Q: The target is a PqqD family protein from an unclassified Domibacillus.

Target sequence: MTTYVRKSEADAVELDGEWIILNMEQYTVTTINEVGGFCWELLRDKQTPESIAQAVMKEYDTQGRAVEADIEEFLAHLSRCELVDYERE

Starting minibinder: NSSNFKNYEQYPMPPHLRELLEELLKKVDEGESFSEIMEYAVDFMPKVPKSLFRTFKAIAKVIKELYVAKYNADEEEAEKLLEELFEELKKQ

Computed backbone of the complex, before any changes:
């Protein structure tokens, strides 16, 4: 089980339905959509791909199994972009 | 097959905007008033090409959130100054 949390140097804001994440140590800009922004807000606290997928399914009309796989890919991408930390248990 | 998450972009912050972010962060740390910080951002606008206006806005908004958190500042007052900055940007 892997948990994820956003890095302290990464902050995001919503502008006109789009989310922009700034990494203030690496000086990078990352754009994500509204659903990504919803997930980003959850990542203020430690989350699993399952906990995020459950929250997304409650907030949006989505397909359950596809959502968790998409969340896992999203979190892996955020990790490669140096926007989240993760811990494997 | 199109994931809601697969088309996000990351890029290095353009040099002008990196300069702005660094200076605004310094001003927050030094305790300048939020009004003075936003005035610096206004004076910086001529250096920002229109294609980067969204990133400029994002920087200013993050700075507002950091300022409010650091100094327990009035959220509504800081937001009003940020909105004034955005209105000034439209005049560019």
């Amino acid at each position: 089980m892997t948990t994820y949390v956003r890095k302290s140097e990464a902050d995001a804001v919503e502008l006109d339905g789009e989310w922009i994440i700034l990494n203030m140590e690496q000086y990078t800009v990352t754009t994500i959509n509204e659903v990504g922004g919803f997930c980003w807000e959850l990542l203020r606290d430690k989350q699993t791909p399952e906990s995020i997928a459950q929250a997304v399914m409650k907030e949006y009309d989505t397909q359950g199994r596809a959502v968790e796989a998409d969340i896992e890919e999203f979190l892996a991408h955020l990790s490669r972009c140096e926007l989240v930390d993760y811990e494997r248990e | 097959n199109s994931s809601n998450f697969k088309n996000y972009e990351q890029y290095p912050m353009p040099p002008h905007l990196r300069e702005l972010l660094e200076e605004l962060l310094k001003k927050v740390d030094e305790g300048e008033s939020f009004s003075e910080i936003m005035e610096y951002a206004v004076d910086f606008m001529p250096k920002v090409p229109k294609s980067l206006f969204r990133t400029f806005k994002a920087i200013a908004k993050v700075i507002k959130e950091l300022y409010v958190a650091k100094y327990n500042a009035d959220e509504e007052e800081a937001e009003k100054l940020l909105e004034e900055l955005f209105e000034e940007l439209k005049k560019q």

A: Every structure and binding outcome here is computed, and none is measured.

Q: Would S3D strengthen the binder's grip on the target?

A: No, predicted binding stays roughly where it is. The binder's loop residue Ser3 only grazes the target's Asp70, and aspartate does the same. The binder's Phe5 loses touch with the target's Gly36, at no evident cost.

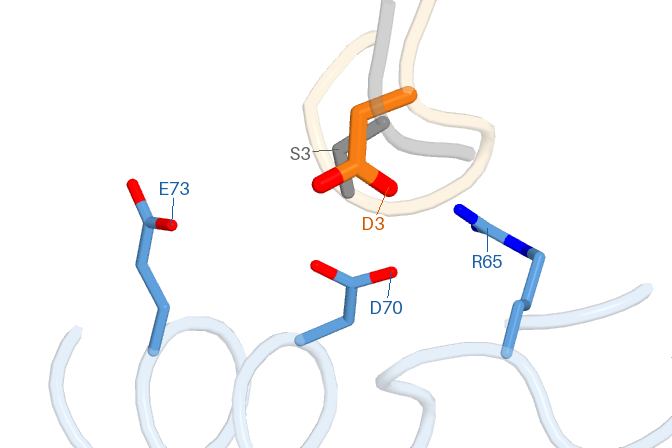
S3D near the target's Arg65, Asp70 and Glu73, with the old side chain gray, the new one orange and target residues blue. In every panel, a dashed line is a polar contact in that particular model; some don't hold up in repeat predictions, and the text doesn't count them.

Q: With S3T, would you expect a stronger or weaker binder?

A: Neither; the prediction is comparable to before. Threonine brushes the target's Val35, Val56 and Val67 as well as Asp70, probably too lightly to matter. The binder's Tyr8 also slips off the target's Phe74.

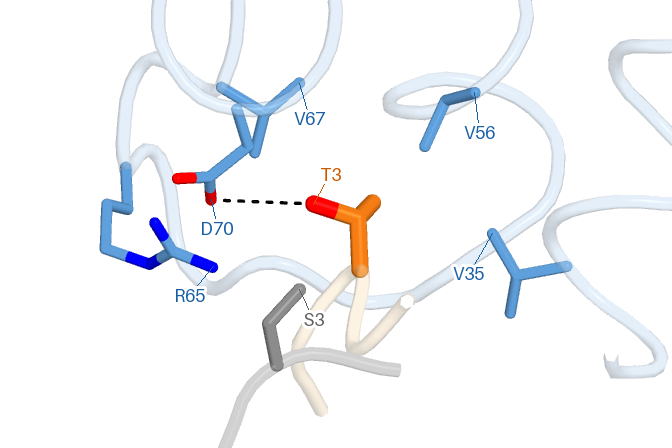
S3T with the target's Val35, Val56, Val67 and Asp70, the old binder overlaid on the new pose.

Q: Is Q10T likely to make the binder stickier?

A: No, binding is predicted to be unchanged. On the binder's strand, Gln10 hydrogen-bonds to the target's Thr28, Thr30 and Cys81 backbone. The shorter threonine bonds to Thr30 and His77 and still rests against Cys81, perhaps an even trade. The binder's Val62 and Leu66 lose contact with the target's Met24.

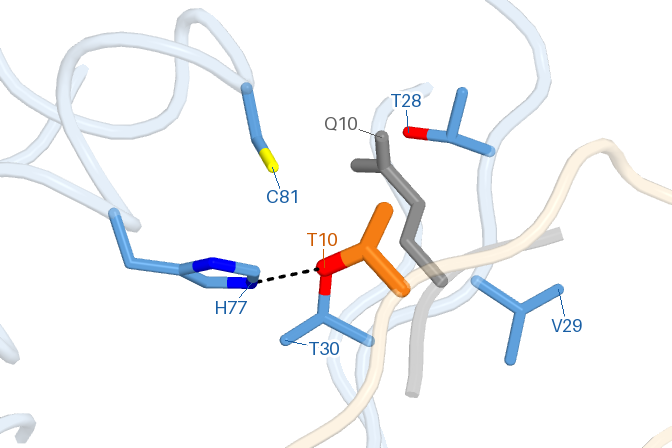
Q10T among the target's Thr28, Thr30, His77 and Cys81.

Q: If the binder carried K6N, would binding get stronger?

A: No, it is expected to stay about the same. The binder's loop residue Lys6 just reaches the target's Glu73, and asparagine finds no lasting partner. There seems to be little here to lose.

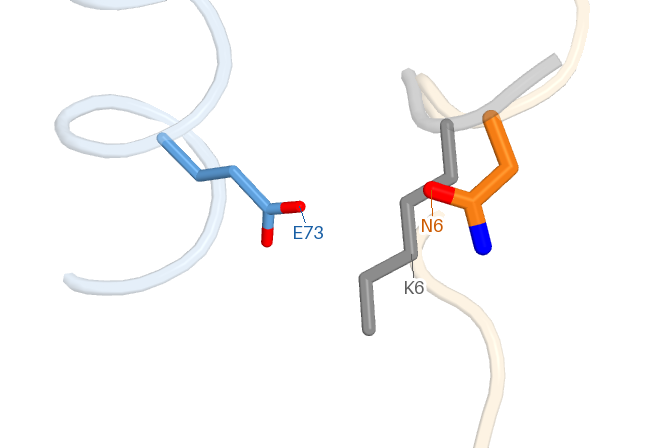
K6N near the target's Glu73.

Q: Is the F5K variant a stronger binder than the baseline?

A: No, it is predicted to be equivalent. The binder's Phe5 lies against the target's Val35, Gly36, Cys39, Asp70, Ile71 and Phe74, a largely hydrophobic patch. Charged lysine makes no stable contact, and the binder's Asn4 loses its backbone hydrogen bond to the target's Asn33. The contacts don't explain why this costs so little.

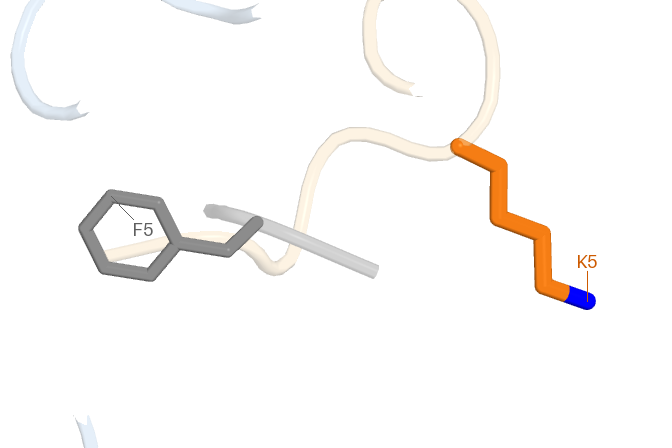
F5K with the old binder overlaid on the new pose and no target residue close enough to draw.

Q: Would S3N tighten the binder's hold?

A: No, the modelled hold stays about level. Asparagine skims the target's Asp70 just as serine does. Like aspartate and threonine, it suggests that this binder position sits at the fringe of the interface.

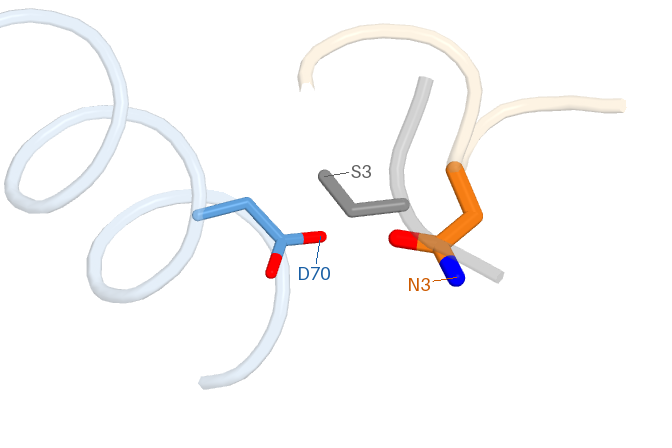
S3N beside the target's Asp70.

Q: Would you call the E22M design stronger or weaker?

A: Neither, by the prediction. Glu22, in the binder's first helix, leans on the target's Tyr27 and hydrogen-bonds to it. Methionine keeps only the packing, so that bond appears dispensable. The binder's Tyr8 also loses contact with the target's Phe74.

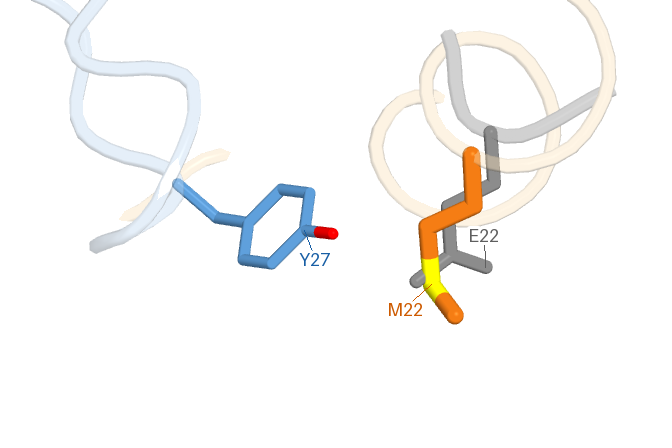
E22M beside the target's Tyr27.

Q: Is F5L likely to make the binder stickier toward the target?

A: No, computed binding is unchanged. The smaller leucine still covers the target's Val35, Asp70, Ile71 and Phe74 but misses Gly36 and Cys39. Elsewhere, the binder's Glu65 comes near the target's like-charged Asp11. Leucine suits the patch chemically, but since lysine is also tolerated, that need not be why binding holds.

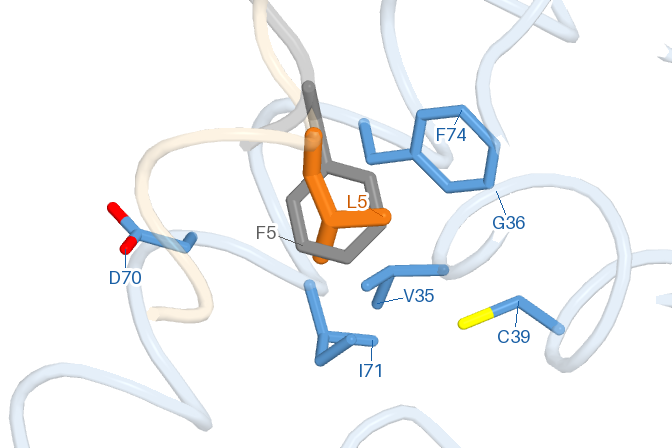
F5L with the target's Val35, Gly36, Cys39, Asp70, Ile71 and Phe74.

Q: If the binder carried Q10H, would it bind more strongly?

A: Yes, it is predicted to bind more strongly, and this design becomes the baseline. Histidine keeps the hydrogen bond to the target's Thr30 and sits against Thr28 and Cys81, giving up glutamine's bonds to Thr28 and the Cys81 backbone. Its flat, less flexible ring may fit this spot better than glutamine or threonine, though the contacts alone don't explain the gain.

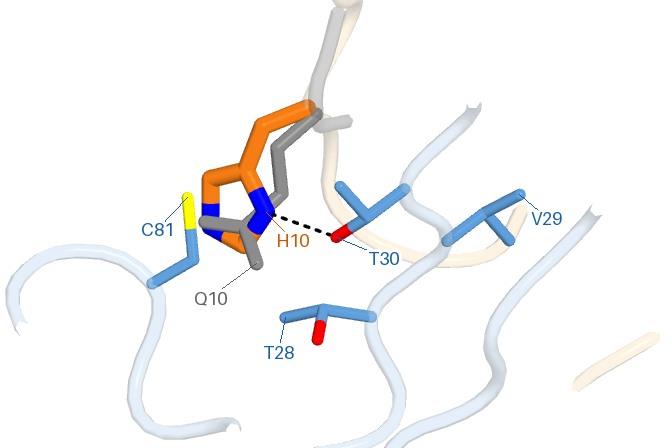
Q10H with the target's Thr28, Val29, Thr30 and Cys81.

Q: Is the S2I variant stronger than this baseline, which carries Q10H?

A: No, the two are predicted to be equivalent. Ser2, in the binder's opening loop, hardly meets the target's Asp70, whereas isoleucine nestles against Val35 and Val67. The binder's Lys6 gains salt bridges to the target's Asp70 and Glu73, and the binder's Tyr8 hydrogen-bonds to the target's His77. Why these additions bring no benefit is unclear.

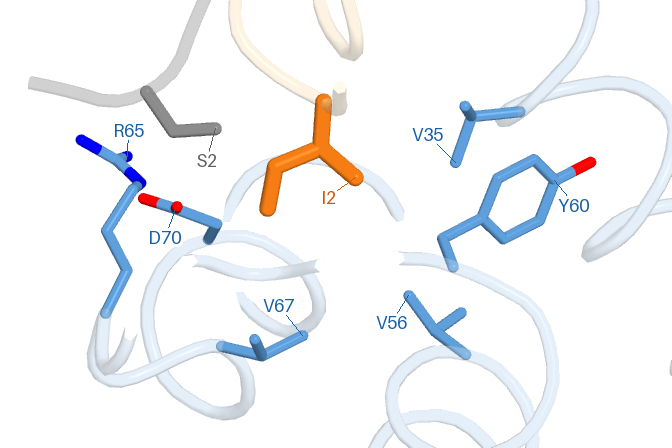
S2I with the target's Val35, Val67 and Asp70, the old binder overlaid on the new pose.

Q: Would S2N strengthen the grip?

A: No, the predicted grip stays roughly as it is. Asparagine has no persistent contact with the target, and serine's faint touch on the target's Asp70 apparently counts for little.

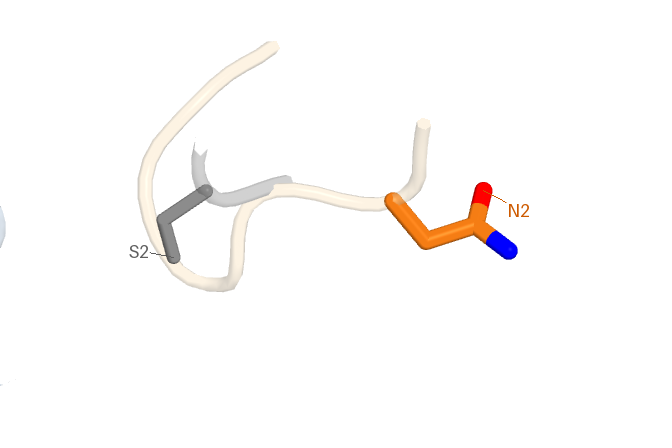
S2N with the old binder overlaid on the new pose and no target residue near enough to show.

Q: Does K61R give a stronger or weaker binder?

A: Neither; it is modelled as comparable. Lys61, in the binder's third helix, lies along the target's Val13 and hydrogen-bonds to the backbone of Glu14. Arginine keeps the Val13 contact without that bond, which therefore seems unimportant.

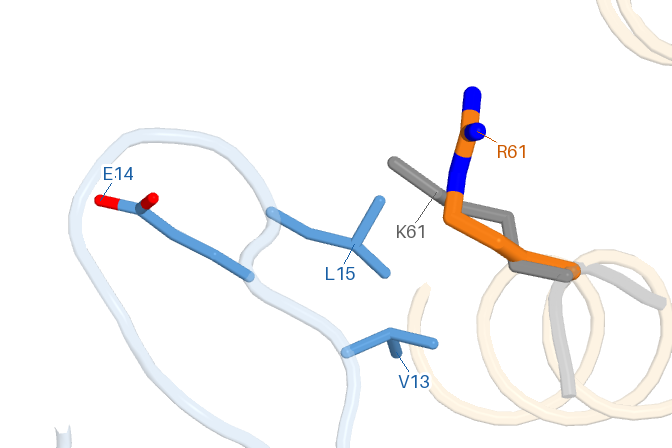
K61R with the target's Val13, Glu14 and Leu15.

Q: Is F5R likely to make the binder stickier?

A: No, the prediction shows no real change. Arginine gives up phenylalanine's contacts with the target's Val35, Cys39, Asp70, Ile71 and Phe74, and instead rests against Glu73 in a salt bridge. That could be compensation, but lysine holds level without any such bridge, so this binder position may simply be forgiving.

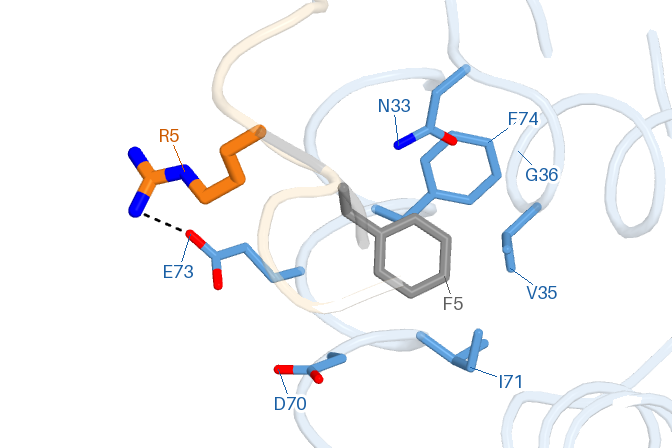
F5R with the target's Val35, Asp70, Ile71, Glu73 and Phe74.

Q: If the binder carried S2Y, would binding get stronger?

A: No, it is expected to remain about the same. Tyrosine reaches far beyond serine, meeting the target's Val35, Val56, Tyr60, Thr62 and Arg65 and hydrogen-bonding to Asp70. The binder's Arg54 adds a hydrogen bond to the target's Leu15 backbone and a salt bridge to Asp16. As with isoleucine, more contact brings no advantage, possibly because pinning down a loose chain end has its own cost.

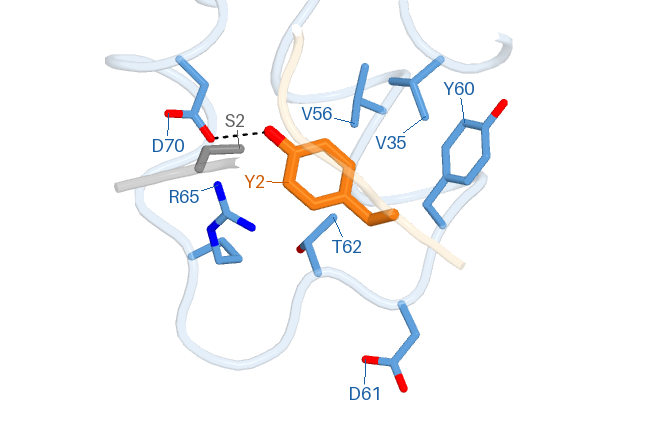
S2Y with the target's Val35, Val56, Tyr60, Thr62, Arg65 and Asp70, the old binder overlaid on the new pose.

Q: Is the K61E variant a stronger binder than the baseline?

A: No, it is computed to be equivalent. Glutamate keeps the contact with the target's Val13 and loses the bond to the Glu14 backbone, while the binder's Arg54 gains links to the target's Leu15 backbone and Asp16. Lysine, arginine and glutamate all touch Val13, so their carbon stems may matter more than their charges.

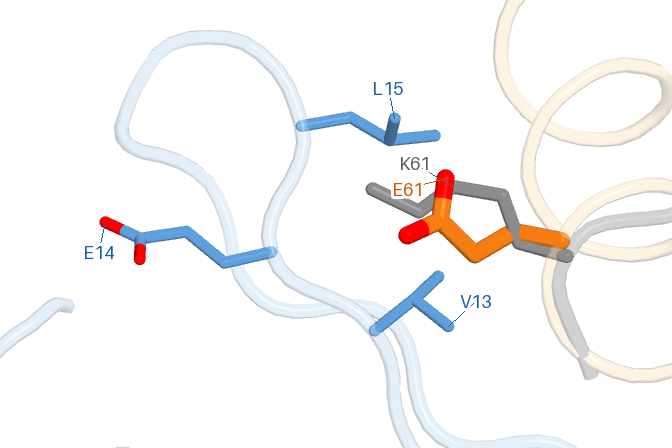
K61E with the target's Val13, Glu14 and Leu15.

Q: Would Y8F strengthen how the binder grips the target?

A: Yes, it strengthens predicted binding, and the substitution is kept. Tyr8, in the loop just before the binder's strand, touches the target's Ile32, Phe74 and His77. Phenylalanine retains these and adds Thr30, Leu78 and Cys81. Without the polar hydroxyl, the ring can probably settle further into this largely hydrophobic pocket.

Nearby, the binder's Asn4 gains a hydrogen bond to the target's Asp70, and the binder's Lys6 backbone gains one to the target's Asn33. The backbone bond from the binder's Glu9 to the target's Thr31 drops out in this comparison, though it appears in the model of the finished design, so that loss is uncertain.

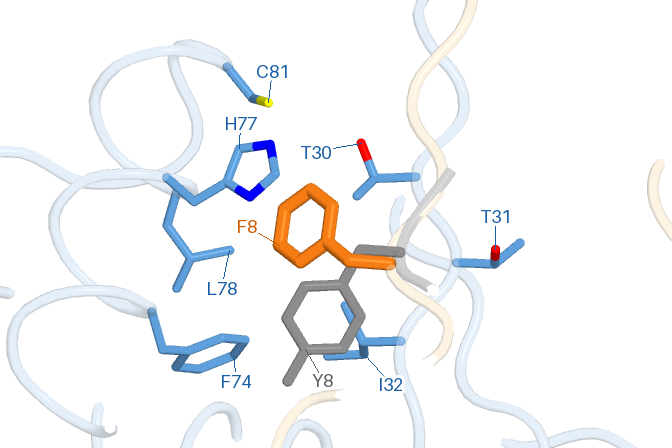
Y8F with the target's Thr30, Ile32, Phe74, His77, Leu78 and Cys81.

Q: Which design is best overall?

A: The one carrying Q10H and Y8F, which is predicted to bind better than the start and has a confidently modelled interface.

Final sequence: NSSNFKNFEHYPMPPHLRELLEELLKKVDEGESFSEIMEYAVDFMPKVPKSLFRTFKAIAKVIKELYVAKYNADEEEAEKLLEELFEELKKQ

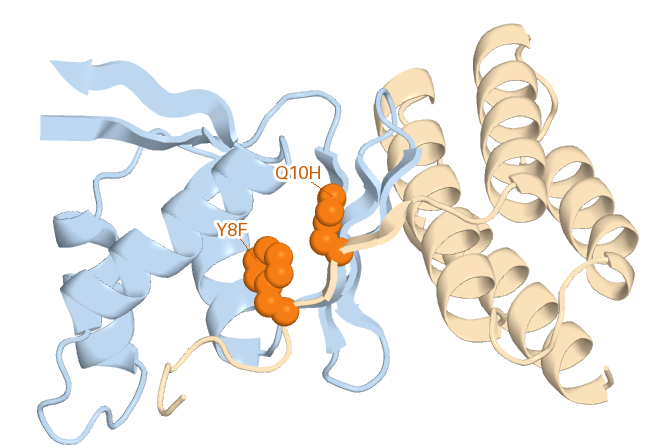
The whole final complex, with the target pale blue, the binder pale orange and the Y8F and Q10H side chains as orange spheres.

Q: What does this target want from a binder?

A: The predictions favor a well-fitted ring at binder positions 8 and 10. Position 8 does better with phenylalanine than tyrosine, in the pocket around the target's Ile32, Phe74 and Leu78. Position 10 does best with histidine, which lies against the target's Thr28 and Cys81 and hydrogen-bonds to Thr30.

Around them, the backbones of the binder's Glu9, Tyr11 and Met13 pair with the target's Thr31, Val29 and Tyr27. The binder's Arg18, Leu21 and Glu22 flank the target's Tyr27. In the binder's third helix, Ala58, Val62 and Leu66 offer nonpolar surface to the target's Ile20, Val13, Leu22 and Met24, and Arg54 forms a salt bridge with the target's Glu18. Of these binder residues only Glu22 is varied, so the case for the rest comes from structure alone.

The predictions are indifferent to the substitutions at binder positions 2, 3, 6, 22 and 61, and even at 5, despite phenylalanine's broad contact there. No substitution is predicted to weaken binding clearly, so the cautions are modest: avoid a hydroxyl on the ring at position 8, and don't assume that extra contacts at the chain's tip or additional salt bridges will improve predicted binding.